Fitting a minibinder to a split barrel domain

How can a small protein cover a sheet surface that mixes greasy side chains, charged groups and exposed backbone? It must shield the first from water while finding partners for the rest. Here the surface belongs to the FMN-binding split barrel domain of a general stress protein from Polyangiaceae.

Target sequence: MSELHALLREFDTAMLVTMTPEGLMRGRPMEIQEPAELMDCDLWFVTEDEAAKTGEIAREHQVAVCCYRPRDRAYISISARATIERNEEKIRSLWKPSWKAWLPAGPTHPHAALLKLYVERAEYWEPEGGRLRVLYEKAKALVQRRSAEDKLNPPKHI

Starting minibinder, 65 residues: MLSLAALAALAAMTAFPGNAEVEMKPSSSSSSSSKDKDKDKDGWVKLTLIRESTGEKREVWVRLR

In silico complex, binder last:
């Protein structure tokens, strides 16, 4: 995870991609926030809660984040689960003046929310040779959970 | 598929620079061009990108490898 965070600081643009039930992809530009400032998720954004406008994002779902570096055409591809958290107190406490570009009313901007991501896989793509490098993958969590269930198995009746 | 979503986002950011919201749809028909039929070989997929604010459309090819 720390390698992913360090590399993300080198990318200027990020697009969040969501998928409709029909399989249509929608992308919007977003600014990745400093990971060290919110320790209960892997990545996070400040956004306007679109549920107040469209009713689209109301629960945890799969998303993608793509980061692009135009000067060398490198890419980061992230698959994650996303949740929206309305938390006016945290937004005020974490507030940065640069956020006014996206939330013009300031720390009390209407419908301001935290978009929290829990990364499942992150990949880095290099233009030279088209080389894929996996930066992070959560596959071990599924195996560990199965092992824990096996060890905790018995309802003690007897 | 999340790899397709990432490639679509990359294509959108290069096709519509700036803070554009974009719909991204795989194009199943390249209806008139024989060159388009040849180009879907080697793992290329054609995407239709639509800028939501204007309805402006772009078609791009992306590689799924």

All structures and outcomes here are computational predictions, and none has been measured.

Initially, the binder's first helix lies across target Met15, Val17, Met25, Cys66 and Tyr68, while its first strand forms backbone hydrogen bonds with target Met25 and Gly27. Substitutions are always in the binder, and each variant is compared with the baseline, the best design so far.

Problem: What comes of isoleucine in place of Asn19 and valine in place of Glu23?

Solution: The ranking hardly moves, and the baseline stays. Ile19 and Val23 preserve packing against target Pro29 and Leu24, respectively. Glu23's salt bridge to target Arg26 disappears, suggesting it is dispensable.

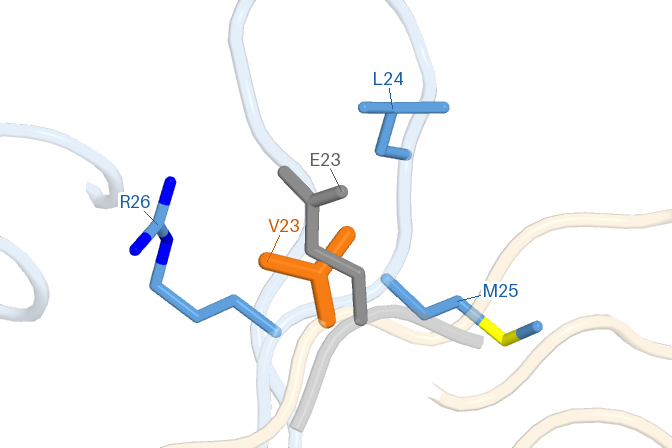
Valine (orange) in place of Glu23 (gray), beside target Leu24, Met25 and Arg26 (blue). Only one of the repeated predictions is pictured each time, with dashes for its possible hydrogen bonds; only those that persist from model to model count as bonds in the text.

Problem: How about glycine in place of Leu10 and glutamine in place of Glu21?

Solution: This variant ranks lower and cannot be placed reliably on the target. Leu10 had covered target Cys66, Tyr68 and Tyr75, and Glu21 had met target Arg28. Glycine may sacrifice both packing and helix stability, though its effect is not isolated.

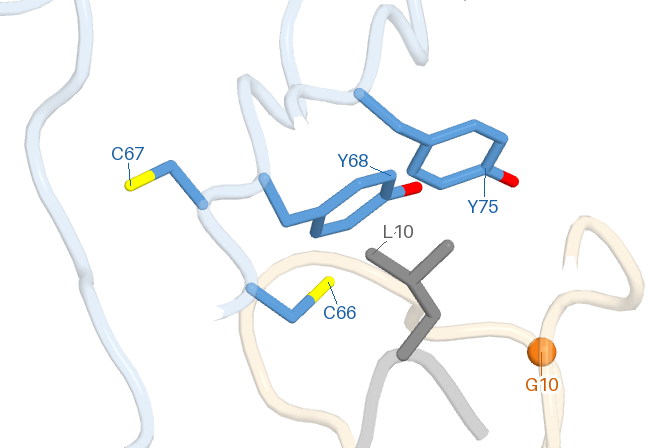
Glycine in place of Leu10, overlaid on the earlier pose near target Cys66, Tyr68 and Tyr75.

Problem: What follows from alanine in place of Val22 and tyrosine in place of Glu52?

Solution: The pair is expected to hurt, and no dependable complex emerges. Val22 had paired its backbone with target Gly27, and alanine may support that strand less well. Glu52 had only grazed target Arg26, but losing its charge could also matter.

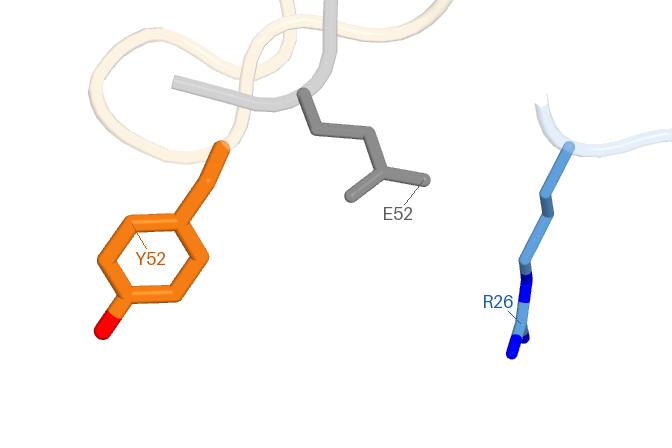
Tyrosine in place of Glu52, overlaid on the earlier pose near target Arg26.

Problem: How does glutamine in place of Leu10 fare with isoleucine in place of Asn19?

Solution: It is a poorer predicted binder, with uncertain placement. Since Ile19 was tolerated earlier, suspicion falls on the polar glutamine, which probably suits the patch around target Cys66 less than leucine does.

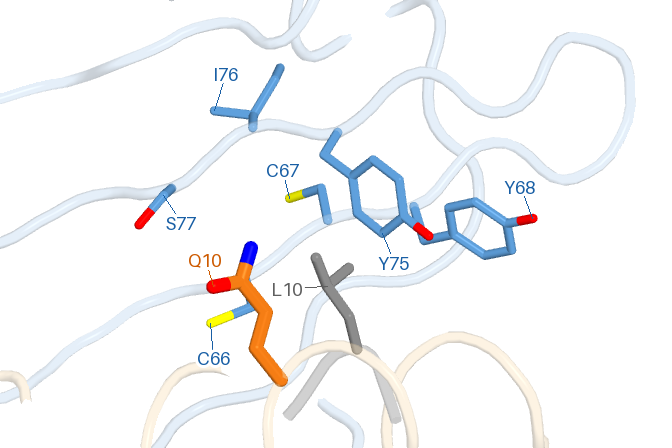
Glutamine in place of Leu10, near target Cys66, Tyr68 and Tyr75.

Problem: What about methionine in place of Ala5 and lysine in place of Arg58?

Solution: The variant ranks higher and becomes the baseline. Ala5 touched target Val17, whereas Met5 also reaches target Thr18, Met19, Met25, Val63 and Ala64. Position 58 has no lasting contact, so the flexible methionine filling a largely nonpolar patch is the likelier cause.

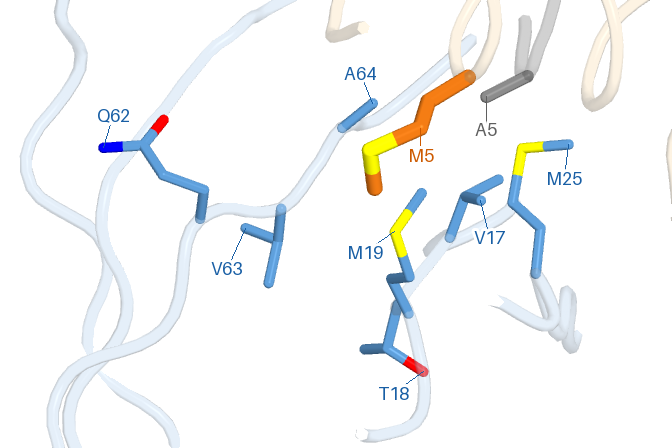
Methionine in place of Ala5, among target Val17, Met19, Met25 and Val63.

Problem: What happens with proline in place of Ala6 and leucine in place of Ala20?

Solution: The pair is computed to be strongly unfavorable, leaving no trustworthy arrangement. Ala6 had skimmed the target near Cys66, and Ala20 near Pro29. Proline may disrupt the helix, or leucine may crowd the loop.

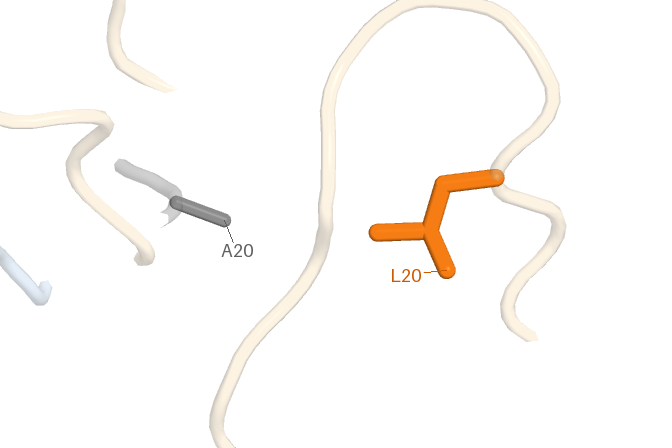
Leucine in place of Ala20, overlaid on the earlier pose with no target residue near enough to draw.

Problem: How do glutamate in place of Asp40 and asparagine in place of Arg65 perform?

Solution: They are expected to help, and both are kept. The contacts do not explain why: position 40 never steadily engages the target, and Asn65 gives up arginine's packing against target Asn153.

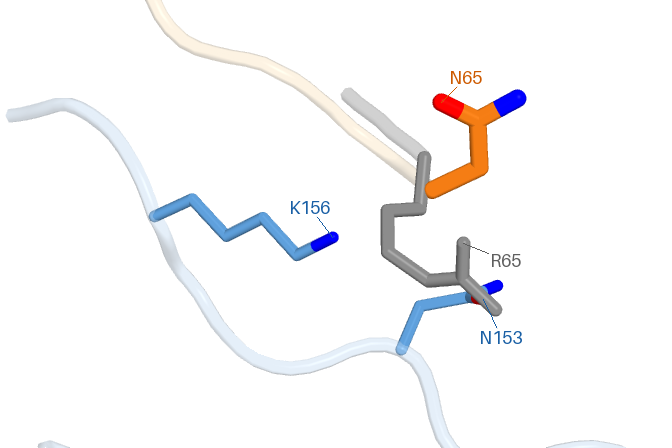
Asparagine in place of Arg65, with target Asn153 and Lys156.

Problem: What results from lysine in place of Leu7 and leucine in place of Ala11?

Solution: The variant ranks about level, so neither is kept. Neither helix position holds a target contact before or after, which may explain the tolerance.

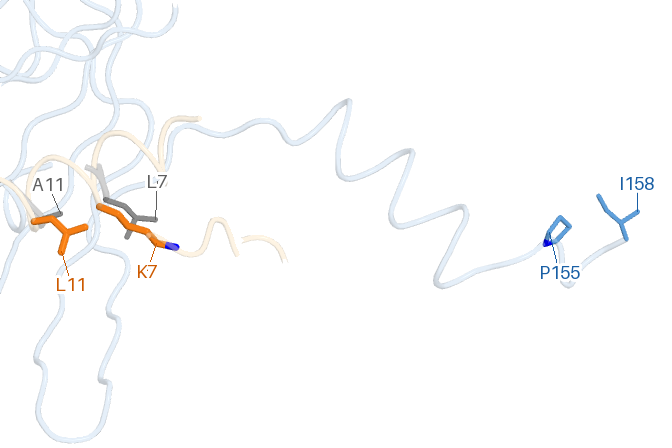
Lysine in place of Leu7 and leucine in place of Ala11, with target Pro155 and Ile158.

Problem: What about serine in place of Met1 and threonine in place of Leu2?

Solution: This is a better predicted binder and the new baseline. Position 1 stays free, Thr2 keeps target Ser79 but loses target Gln62, and binder Met13 gains target Thr13. Small polar residues may suit this end of the chain, though the contacts offer no clear explanation.

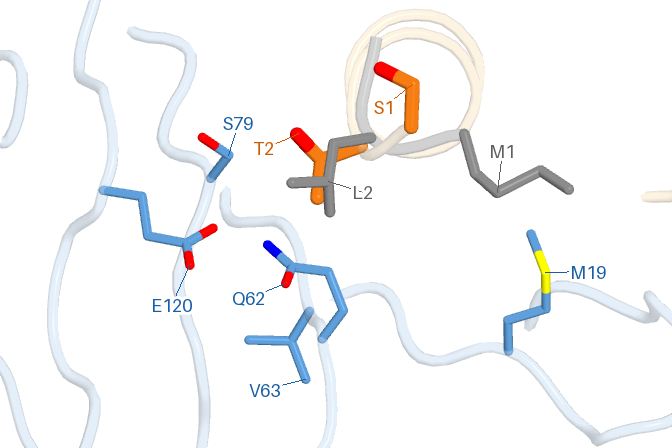
Serine in place of Met1 and threonine in place of Leu2, with target Met19, Gln62 and Ser79.

Problem: What comes of valine in place of Ala8 and aspartate in place of Glu52?

Solution: The variant ranks far lower. Position 8 still meets target Met25, and position 52 retains the salt bridge it now makes with target Arg26. Binder Glu23 gains a bridge to that arginine, but binder Met24 and Lys25 lose packing against target Arg26 and Leu24, respectively. Bulkier valine or shorter aspartate may shift the strand.

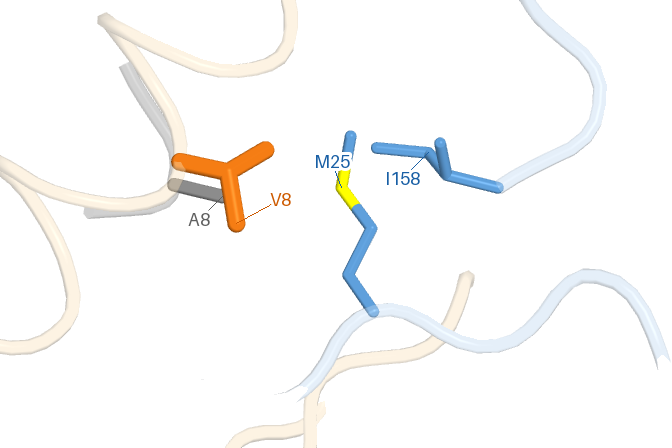
Valine in place of Ala8, with the old binder overlaid on the new pose near target Met25 and Ile158.

Problem: How do phenylalanine in place of Leu10 and glutamate in place of Ala12 fare?

Solution: They are expected to hurt badly, and the binder's position becomes uncertain. The ring may not fit leucine's space beside target Cys66, while glutamate would put a charge where alanine rested on nonpolar target Met15.

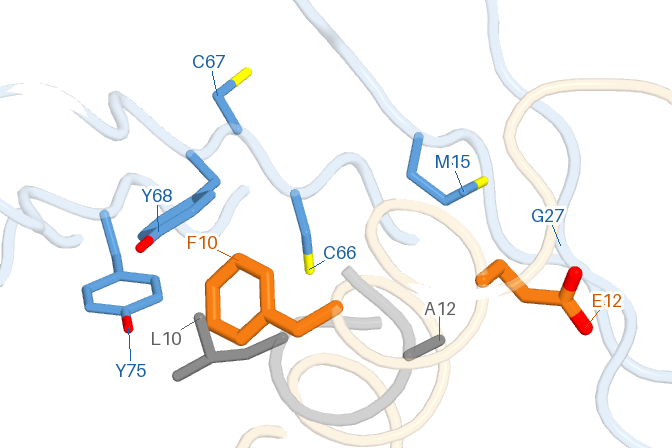
Phenylalanine in place of Leu10 and glutamate in place of Ala12, with target Met15, Cys66 and Tyr68.

Problem: What follows from arginine in place of Leu4 and leucine in place of Val22?

Solution: The result is a much poorer predicted binder without a reliable pose. Arginine brings charge to a greasy contact with target Met25. Leucine, like alanine earlier, lacks valine's strand-favoring beta branch. Either could be responsible.

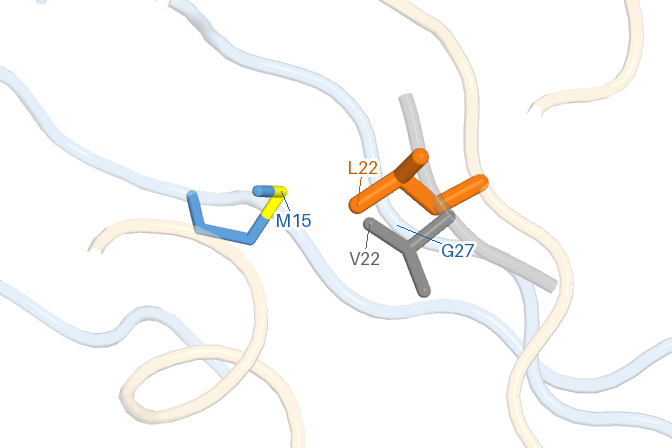
Leucine in place of Val22, near target Met15 and Gly27.

Problem: What happens with proline in place of Ala20 and valine in place of Glu21?

Solution: The pair is computed to be favorable and joins the baseline. Pro20, like alanine, only brushes the target, while Val21 packs against target Arg26 as well as Arg28. Binder Asn19 gains a hydrogen bond to the backbone of target Ala14, perhaps because the loop is stiffer.

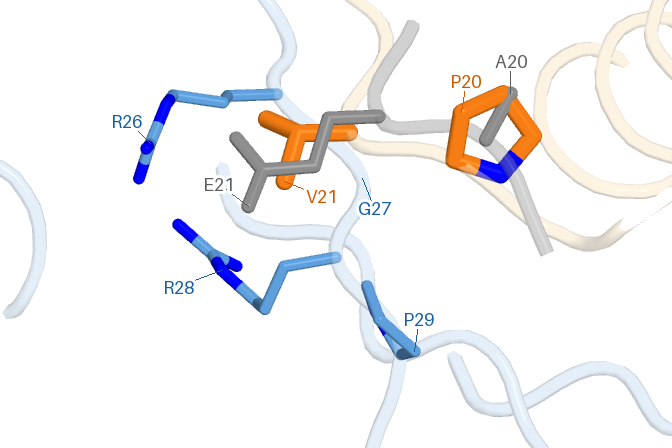
Proline in place of Ala20 and valine in place of Glu21, near target Arg26, Arg28 and Pro29.

Problem: What about glycine in place of Ala9, tyrosine in place of Glu23 and aspartate in place of Ser53?

Solution: Together they rank higher, and all carry forward. Glu23's contacts had become faint, whereas Tyr23 lies against target Leu24 and Arg26 and hydrogen bonds to the latter. Gly9 loosens contact with target Cys66, and position 53 stays unengaged. Binder Thr2 and Ser3 gain hydrogen bonds to target Glu123 and Ser79, respectively. Tyrosine plausibly contributes, but its share is unknown.

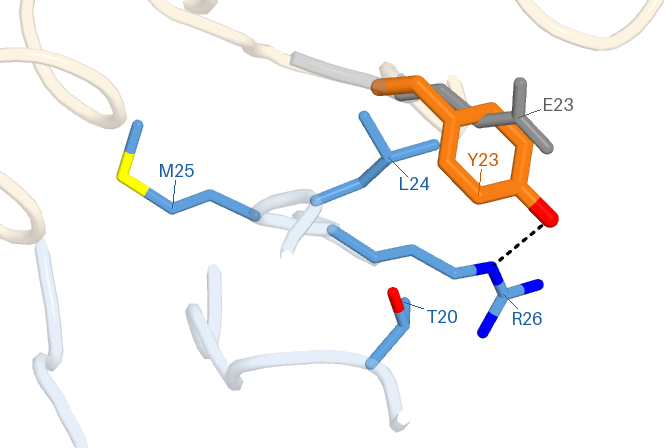
Tyrosine in place of Glu23, beside target Leu24 and Arg26.

Problem: What results from threonine in place of Lys57 and serine in place of Thr14?

Solution: The pair is computed to be neutral, and the baseline stands. Thr14 packed against target Tyr68 and Tyr75, while the smaller serine just grazes the latter. Position 57 makes no steady contact.

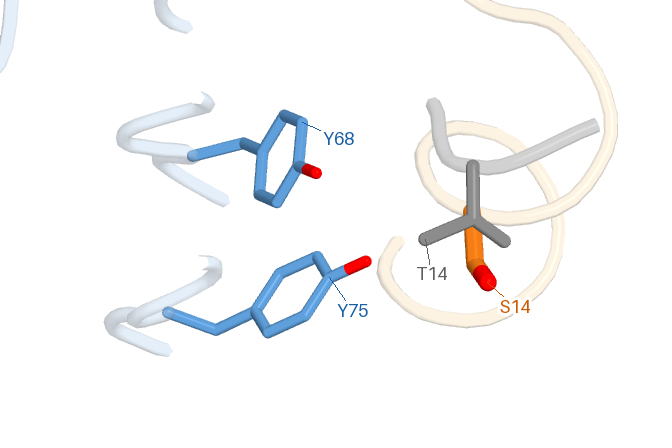
Serine in place of Thr14, near target Tyr68 and Tyr75.

Problem: And serine in place of Thr14 with glycine in place of Ser30?

Solution: The ranking is essentially unchanged, and neither is adopted. Here Ser14 hydrogen bonds to target Tyr75, while position 30 remains outside the interface. Threonine's methyl group appears optional.

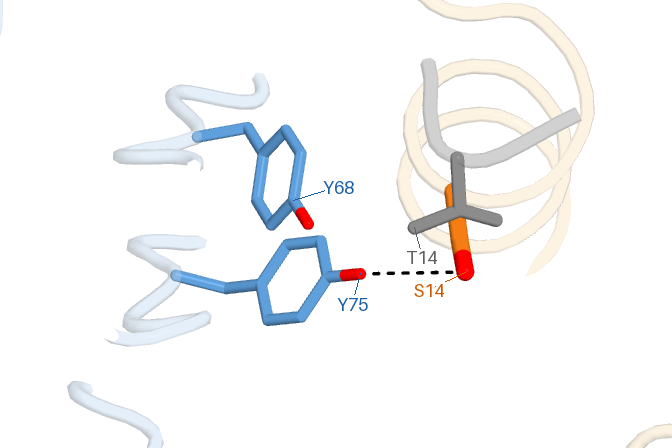
Serine in place of Thr14, beside target Tyr68 and Tyr75.

Problem: How do tryptophan in place of Asn19, glutamate in place of Tyr23 and glutamine in place of Met24 perform?

Solution: They rank much lower, with no credible complex. The variant removes Asn19's amide, Tyr23's ring and the nonpolar Met24 side chain that lay against target Val17, Met25 and Arg26. Any of these losses might contribute.

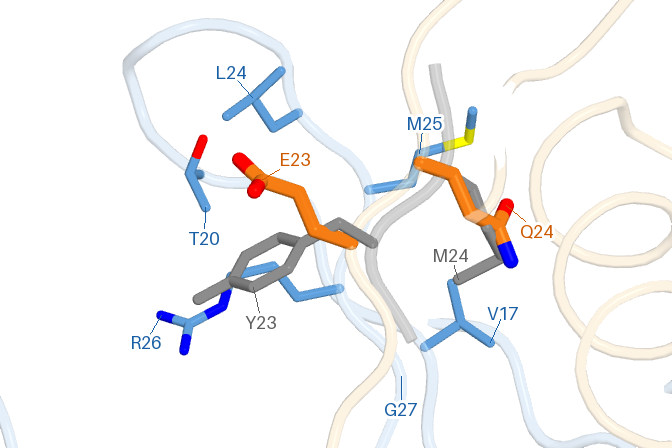
Glutamine in place of Met24 and glutamate in place of Tyr23, with target Val17, Leu24, Met25 and Arg26.

The best design overall is the variant that introduces Gly9, Tyr23 and Asp53. It also carries Ser1, Thr2, Met5, Pro20, Val21, Glu40, Lys58 and Asn65, and is a far better predicted binder than the start, with a confidently modelled interface.

Final sequence: STSLMALAGLAAMTAFPGNPVVYMKPSSSSSSSSKDKDKEKDGWVKLTLIREDTGEKKEVWVRLN

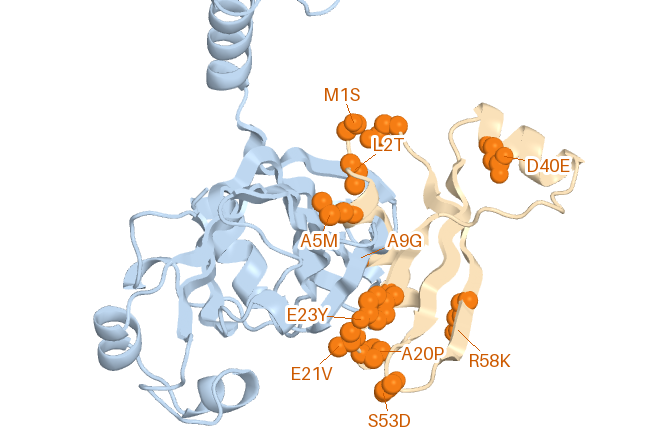
The final complex, with the target pale blue, the binder pale orange and side chains that differ from the start as orange spheres.

What does this target want? Because substitutions come in groups, individual preferences remain inferences. The predictions favor a nonpolar helix face on the binder: Leu4 and a small Ala8 against target Met25, a long Met5 reaching target Val17 and Val63, Leu10 against target Cys66 and Tyr75, and Ala12 and Met13 over target Met15.

They also favor a binder strand whose Val22 and nonpolar Met24 pair with the backbone of target Gly27 and Met25, with Val21 and an aromatic Tyr23 against target Arg26. Small polar residues at binder positions 2, 3 and 19 supply hydrogen bonds, and Glu52 a salt bridge. Binder positions 7, 11 and 14 appear more forgiving. The predictions argue against charge at positions 4 and 12, proline at 6, extra bulk at 8, and replacing Leu10, Val22 or Glu52.